# Nanobody variants against a bacterial PTS subunit IIA

The target is subunit IIA of a bacterial lactose/cellobiose phosphotransferase system (PTS), which couples sugar uptake to phosphorylation. The site is a helical surface where methionines, leucines and glycines lie among histidines and charged residues.

Target sequence: MNSPEYLEAIMGLIMYGGEAKGFASQAIRAAKEGRIDEAEQLLQDATASLNIAHKSQTQLLAKEASGESVELSLLMVHGQDHLMNALTFIDLAKEFVDLYKQIG

Starting nanobody: DVQLVESGGGLVQPGGSLRLSCAASGFDLDDYAMGWFRQAPGKEREFIGAIFWDDGMPYYAVSEKGRFTISRDNSKNTLYLQMNSLRPEDTAVYYCAARSIWGDSWLEENIDYWGQGTLVTVSS

Co-folded model of the target and the binder:
Amino acid sequence: MNSPEYLEAIMGLIMYGGEAKGFASQAIRAAKEGRIDEAEQLLQDATASLNIAHKSQTQLLAKEASGESVELSLLMVHGQDHLMNALTFIDLAKEFVDLYKQIG
Amino acid sequence: DVQLVESGGGLVQPGGSLRLSCAASGFDLDDYAMGWFRQAPGKEREFIGAIFWDDGMPYYAVSEKGRFTISRDNSKNTLYLQMNSLRPEDTAVYYCAARSIWGDSWLEENIDYWGQGTLVTVSS
């Protein structure tokens, strides 16, 4: 069954991946409304949250590298989805903030 | 009928402590993350942190400086926020919130249930 460390890593992916995406979404909104300095701060916050989520992924990778079997579950897949979505969304949010900065 | 009811707000001096409670009813908390937001006057609502109800592990917003502790009492379906070393800038309405563990971000539009809020004022 899942160890406490495994569950903690999954929940970290869900929590901080979601936070990172949330900050990135708020950054786009702020830029759209003309608040570019706020948008740039929100992108920094998104990156900080993403970095914390990466630590959770590193924990899972270290567990698997030690030879411990890492069990797949829908919750783990959901956690990885949060991380991957946040990565991509932040990159796009940076482009949208740059766009609004140019046209505003 | 889903209800989240905050209590424990009030006036406190700088440097003081306060504990907020949120009693939850009307839904199965095991599939939810429950958390705290706050809204200072003239500001947007700010995520503080959350606890995934089933595992009981608290998670804090990246901006949190370690003065607040989130916990829960599973037998009472109650979420807590312990606030220490309070400062005037902590003055805000504090909201309890519940989000499905299968949900998306911590944006307001992705929160399934909100409490009514409880006012905390930090002032001499």
């Amino acid at each position: 069954m899942n160890s406490p460390e495994y569950l903690e890593a999954i929940m970290g992916l869900i929590m901080y991946g979601g936070e990172a995406k949330g900050f990135a979404s708020q950054a786009i909104r702020a830029a759209k409304e003309g608040r570019i300095d706020e948008a740039e701060q929100l992108l920094q916050d998104a990156t900080a949250s993403l970095n914390i989520a990466h630590k959770s992924q590193t924990q899972l990778l270290a567990k698997e590298a030690s030879g411990e079997s890492v069990e797949l579950s829908l919750l783990m897949v959901h956690g990885q989805d949060h991380l991957m979505n946040a990565l991509t969304f932040i990159d796009l949010a940076k482009e949208f903030v740059d766009l609004y900065k140019q046209i505003g | 009928d889903v209800q989240l009811v905050e209590s424990g707000g009030g006036l406190v001096q700088p440097g003081g402590s306060l504990r907020l409670s949120c009693a939850a009813s009307g839904f199965d908390l095991d599939d939810y993350a429950m958390g705290w937001f706050r809204q200072a006057p003239g500001k947007e609502r700010e995520f503080i942190g959350a606890i995934f109800w089933d595992d009981g592990m608290p998670y804090y917003a990246v901006s949190e400086k370690g003065r607040f502790t989130i916990s829960r009492d599973n037998s009472k379906n109650t979420l807590y926020l312990q606030m220490n070393s309070l400062r005037p800038e902590d003055t805000a309405v504090y909201y309890c919130a519940a989000r499905s563990i299968w949900g998306d971000s911590w944006l307001e539009e992705n929160i399934d249930y909100w409490g009514q809020g409880t006012l905390v004022t930090v002032s001499s």

Every structure and outcome here is predicted, and none is measured. Numbering is sequential along each chain and follows no antibody scheme. Each design mutates the parent, the best nanobody so far, and is compared with it.

At the start, the binder's CDR2 loop covers target Met11 and Met15. CDR3 reaches from target Lys21 across to Leu75 and His78, and the binder's framework meets target Tyr16, Glu19 and Phe23.

## CDR3 beside target Lys21

D104W ranks far worse than the parent. Binder Asp104 forms a salt bridge with target Lys21, whereas the tryptophan design has no reliable predicted pose. Losing the charge pair is a likely cause, and the bulky indole may also be hard to accommodate.

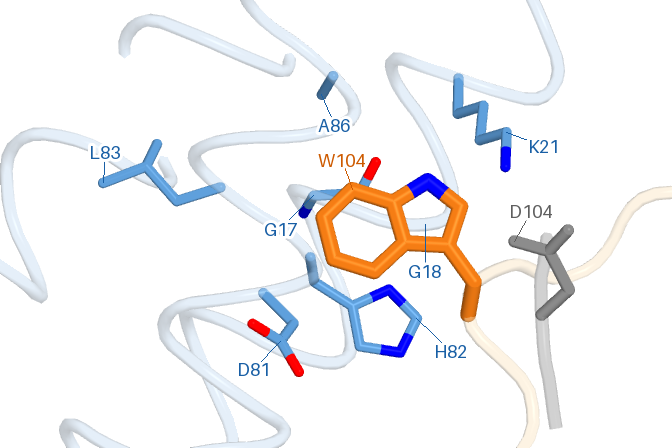
D104W laid onto the parent's pose near target Lys21, Asp81 and His82, with the old side chain gray, the new one orange and target residues blue. Each close-up shows one of several predicted models, with close polar atoms joined by dashes; the text counts only contacts that most of the models share.

D104Q with S105L underperforms in silico by a wide margin. Glutamine cannot supply the charge that pairs with target Lys21, and leucine needs more room than binder Ser105, which rests against target Gly18 and Lys21. The design cannot be placed with confidence, and either mutation could be responsible.

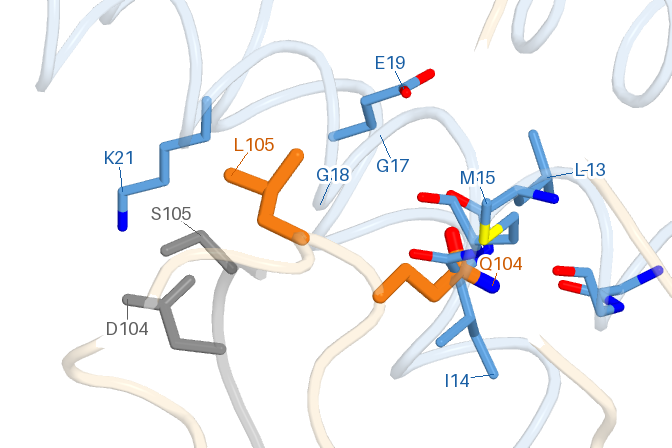
D104Q and S105L laid onto the parent's pose near target Ile14, Gly18 and Lys21.

## CDR2 and CDR3 along the Met11 and Lys21 stretch

The pair D55V and M57I ranks worse. In the parent, binder Asp55 only grazes target Leu7 and Met11, and binder Met57 just reaches target Glu8. These marginal contacts do not explain the drop, and the new pose is too uncertain to help.

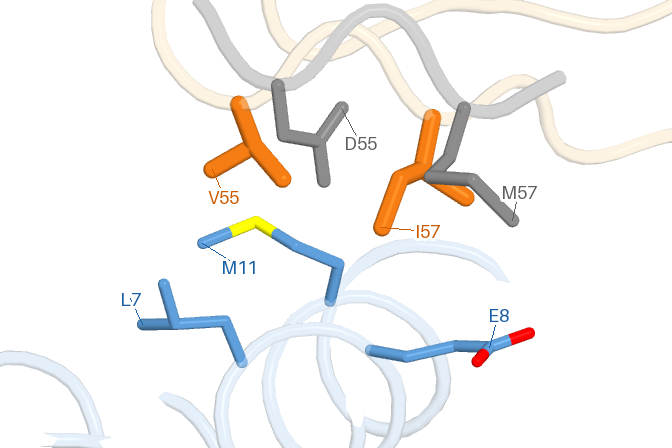
D55V and M57I beside target Leu7, Glu8 and Met11.

Combining D55L with S105T outperforms the parent in silico. Binder Leu55 settles against target Met11, which the aspartate hardly reaches. Binder Thr105 keeps the contact with target Lys21 and trades Gly18 for Gly22, while binder Leu107 loses target Ser25. A nonpolar side chain plausibly suits the methionine better than a carboxylate does, but the two mutations share the credit. Both carry forward.

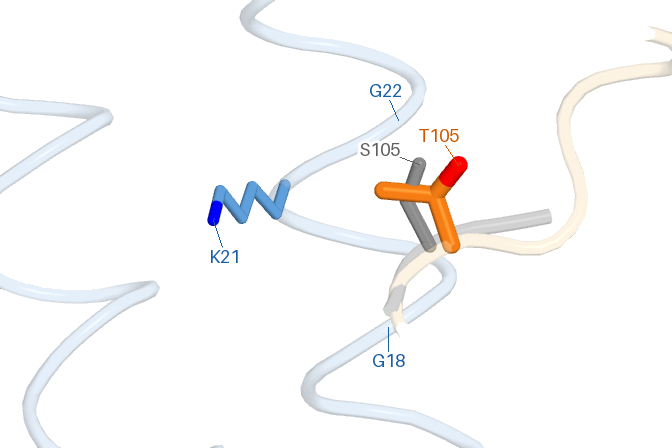
S105T beside target Gly18, Lys21 and Gly22.

On this parent, D54M ranks far worse. Binder Asp54 has no steady target contact, yet the methionine design lacks a dependable pose. The contacts offer no explanation, though an effect on the shape of CDR2 is possible.

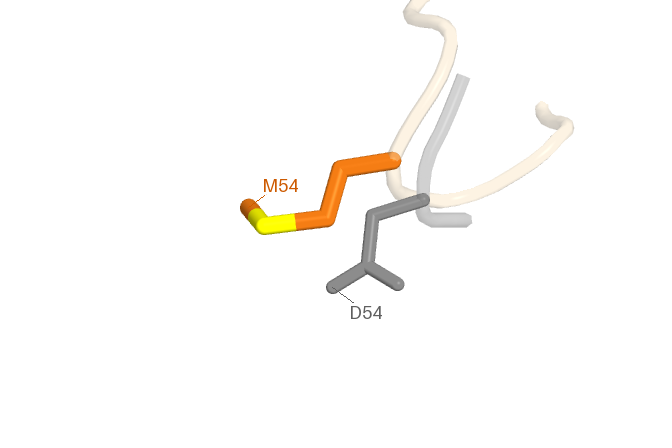
D54M, with no target residue close enough to be drawn.

L55D together with D104N underperforms heavily in silico. The first mutation removes the leucine lying against target Met11. The second roughly preserves the shape of binder Asp104 but removes the charge behind its salt bridge to target Lys21. No trustworthy pose emerges, and both losses may contribute.

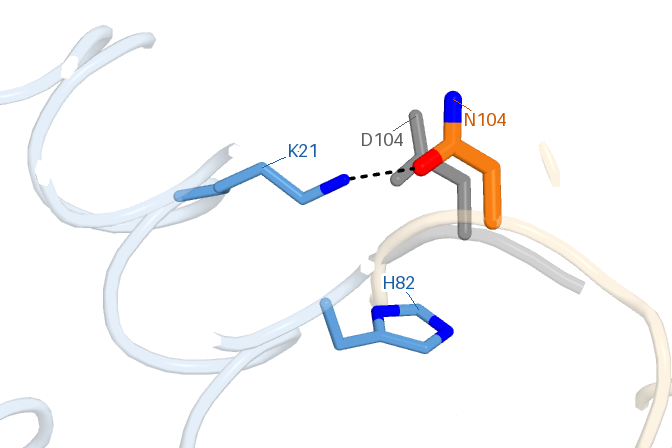
D104N beside target Lys21 and His82.

With F52R and Y59F, the design ranks far worse. In the parent, binder Phe52 covers target Met11, Ile14 and Met15. Binder Tyr59 lies across target Met11, Gly12, Met15 and Tyr16 and hydrogen bonds to the backbone of Glu8. The mutations bring a charge to a nonpolar patch and delete the tyrosine hydroxyl. Arginine is chemically the likelier problem, but the pose is unresolved and the effects cannot be separated.

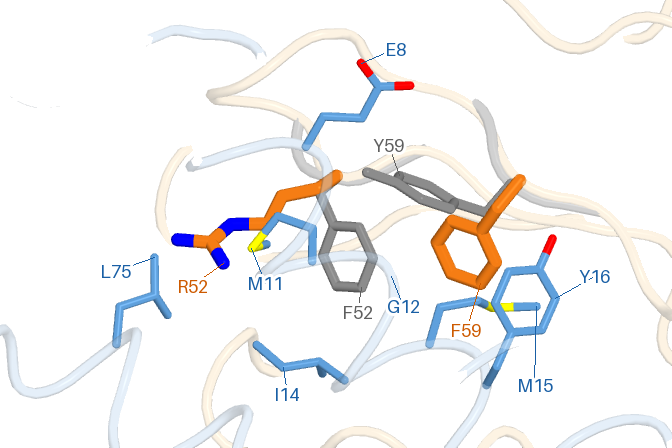
F52R and Y59F laid onto the parent's pose near target Glu8, Met11, Ile14, Met15 and Tyr16.

L55I plus I101S ranks far worse than the parent. Binder Leu55 contacts target Met11, and binder Ile101 makes a backbone hydrogen bond to target His78. Serine could keep that bond in principle, so altered loop shape or the different branching at position 55 may matter. Without a reliable pose, both ideas remain tentative.

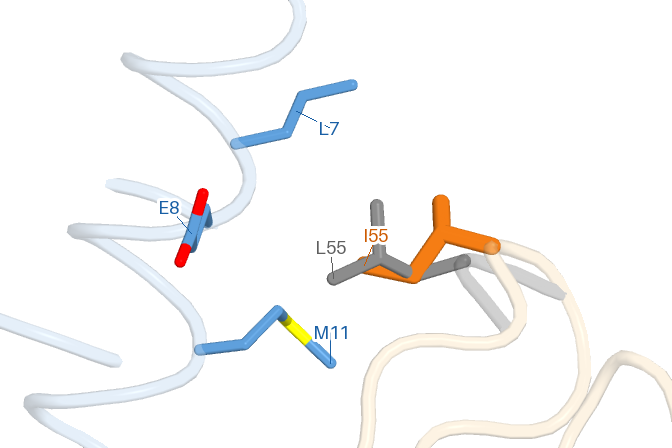
L55I laid onto the parent's pose near target Leu7, Glu8 and Met11.

## The surfaces around target Gly22, Met15 and Leu75

L107Y underperforms the parent in silico by a large margin. Binder Leu107 sits against target Gly22 and Gln26, while the tyrosine design has no well-defined placement. Glycine leaves a shallow hollow on a helix, which may accept leucine more readily than a long, rigid ring.

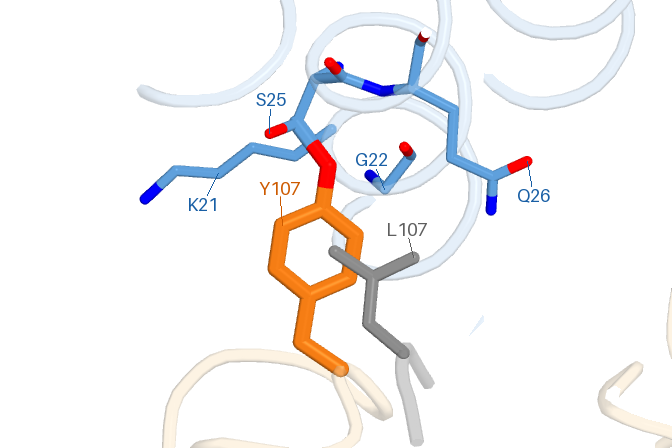
L107Y beside target Lys21, Gly22, Ser25 and Gln26.

A design carrying Y59L and W102D ranks far worse. Leucine gives up the ring of binder Tyr59 and its hydrogen bond to the target Glu8 backbone. Aspartate replaces binder Trp102, which spreads over target Leu74, Leu75 and His78. A small, charged group seems a poor match for those leucines, although the pose is uncertain and this design isolates neither mutation.

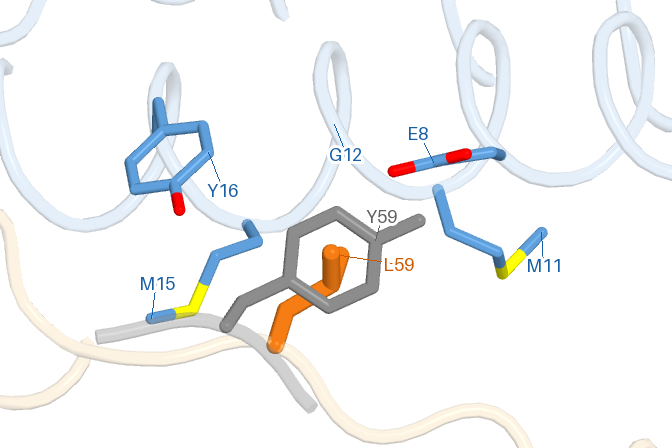
Y59L beside target Glu8, Met11, Met15 and Tyr16.

R99H paired with L107F underperforms severely in silico. Binder Arg99 only brushes target Ile14, whereas binder Leu107 rests on target Gly22 and Gln26. The new design cannot be positioned reliably. Phenylalanine may fit as poorly as tyrosine appears to, but the loss of the arginine could also count.

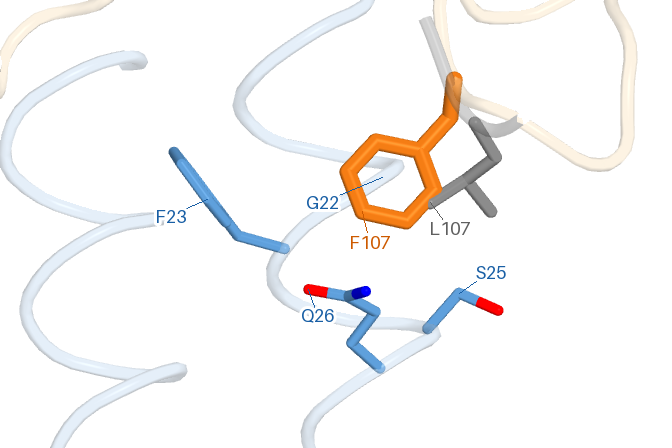
L107F beside target Gly22, Phe23, Ser25 and Gln26.

L107I on its own ranks far worse. Isoleucine matches leucine in size and nonpolar character, yet the contacts with target Gly22 and Gln26 give way to an uncertain pose. Bulk alone therefore cannot account for the results at binder position 107. The position seems to need leucine's particular shape, which branches one carbon farther from the backbone.

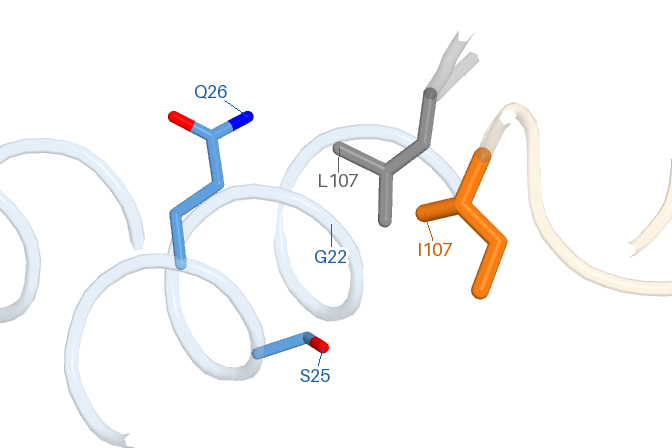
L107I beside target Gly22, Ser25 and Gln26.

Y59L on its own ranks better and becomes the parent. Binder Leu59 still lies against target Met11, Met15 and Tyr16, without the tyrosine's contact with Gly12 or its hydrogen bond to the Glu8 backbone. That bond is evidently dispensable, and nonpolar packing appears to be the main job here. The result also points to W102D as the likely liability in the earlier pair.

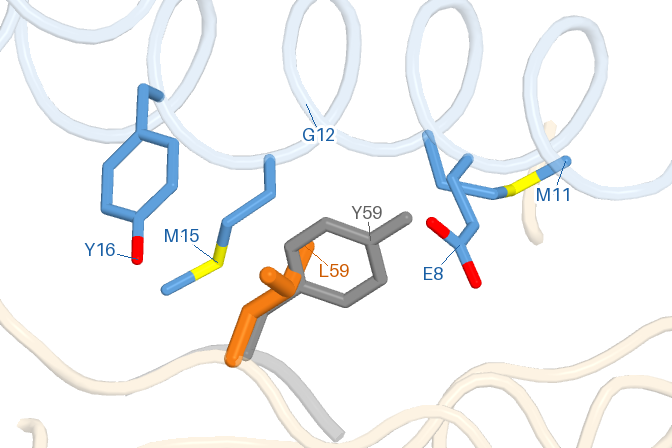
Y59L among target Glu8, Met11, Gly12, Met15 and Tyr16.

## The loops facing target Glu8 and His78

Together, D54M and M57K outperform the parent in silico. Binder Met54 reaches target Leu7 and Met11, where the aspartate has no steady partner. Binder Met57 touches target Glu8 and Met11; its replacement, Lys57, gives up Met11 but stays against Glu8 and forms a salt bridge with it. Binder Leu55 also gains contact with target Glu8.

Since D54M alone ranks far worse on an earlier parent, its effect may depend on having Lys57, Leu59 or both in the binder. Alternatively, the lysine may outweigh a cost from the methionine. Both mutations carry forward.

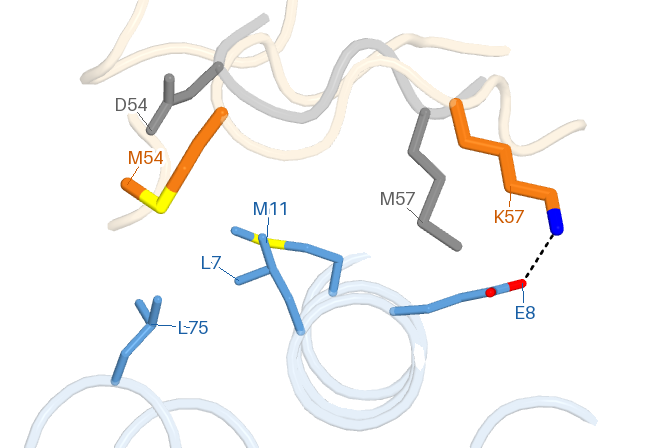
D54M and M57K near target Leu7, Glu8, Met11 and Leu75.

I101F ranks far worse than this parent. Binder Phe101 keeps the backbone hydrogen bond to target His78 and adds contact with target Leu75, but binder Met54 loses target Leu7. The ring may shift the nanobody at the expense of CDR2, though these modest changes hardly explain so large a drop. An added contact need not improve the whole interface.

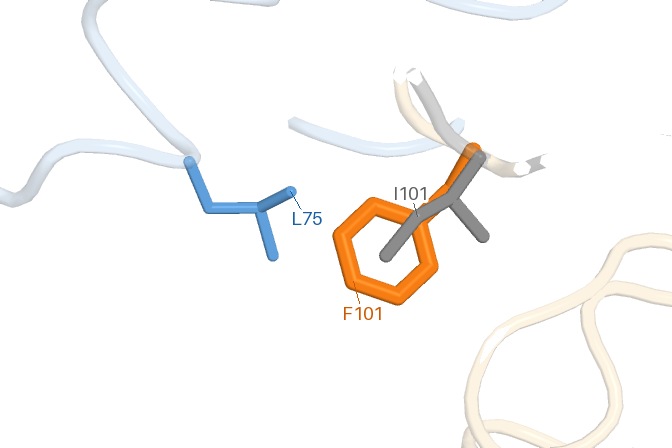
I101F beside target Leu75.

L55I combined with W102L greatly underperforms in silico. Binder Ile55 keeps target Leu7 and Met11 but loses Glu8. Binder Leu102 retains only target His78, losing the tryptophan's hold on Leu74 and Leu75, and binder Met54 parts from target Leu7. Thinner packing in both loops is a reasonable explanation, with neither mutation singled out.

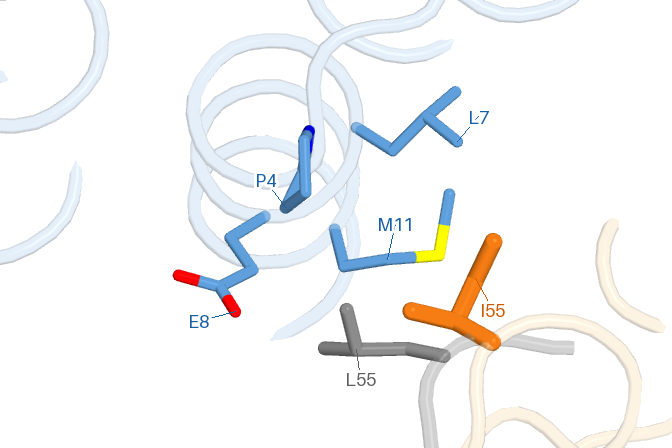
L55I beside target Pro4, Leu7, Glu8 and Met11.

## The whole interface

The best design overall carries D54M, D55L, M57K, Y59L and S105T. It ranks far better than the start, and its interface is predicted with confidence.

Final nanobody: DVQLVESGGGLVQPGGSLRLSCAASGFDLDDYAMGWFRQAPGKEREFIGAIFWMLGKPLYAVSEKGRFTISRDNSKNTLYLQMNSLRPEDTAVYYCAARSIWGDTWLEENIDYWGQGTLVTVSS

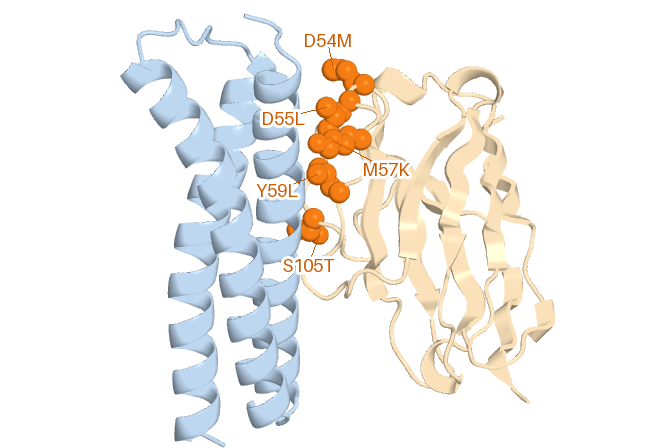
The final complex, with the target pale blue, the binder pale orange and the side chains that differ from the start as orange spheres.

The predictions favor a largely nonpolar CDR2 over target Leu7, Met11, Ile14 and Met15. Binder Phe52, Leu55 and Leu59 supply this surface, joined by Met54 when Lys57 is there to pair with target Glu8. In the binder's framework, Phe47 touches target Met15, Tyr60 makes a backbone hydrogen bond to target Tyr16, and Val62 sits among target Glu19, Phe23, Ala48 and Ile52. These framework positions are never varied, so their preferences are unknown.

In CDR3, the predictions favor a negative charge at binder position 104 opposite target Lys21, a compact residue such as threonine at 105, and leucine at 107 over target Gly22. They also favor keeping the broad ring of binder Trp102 on target Leu74, Leu75 and His78, although that evidence comes from paired mutations. Binder Ile101 and Gly103 add backbone hydrogen bonds to target His78 and His82, and binder Trp106 lies on target Met15 and Glu19.

For predicted binding, the clearest things to avoid in the binder are tryptophan at 104, tyrosine or isoleucine at 107, phenylalanine at 101, and Met54 without its accompanying CDR2 mutations. Paired mutations also argue, less directly, against charges at 52 or 102, neutral amides at 104, and valine or isoleucine at 55.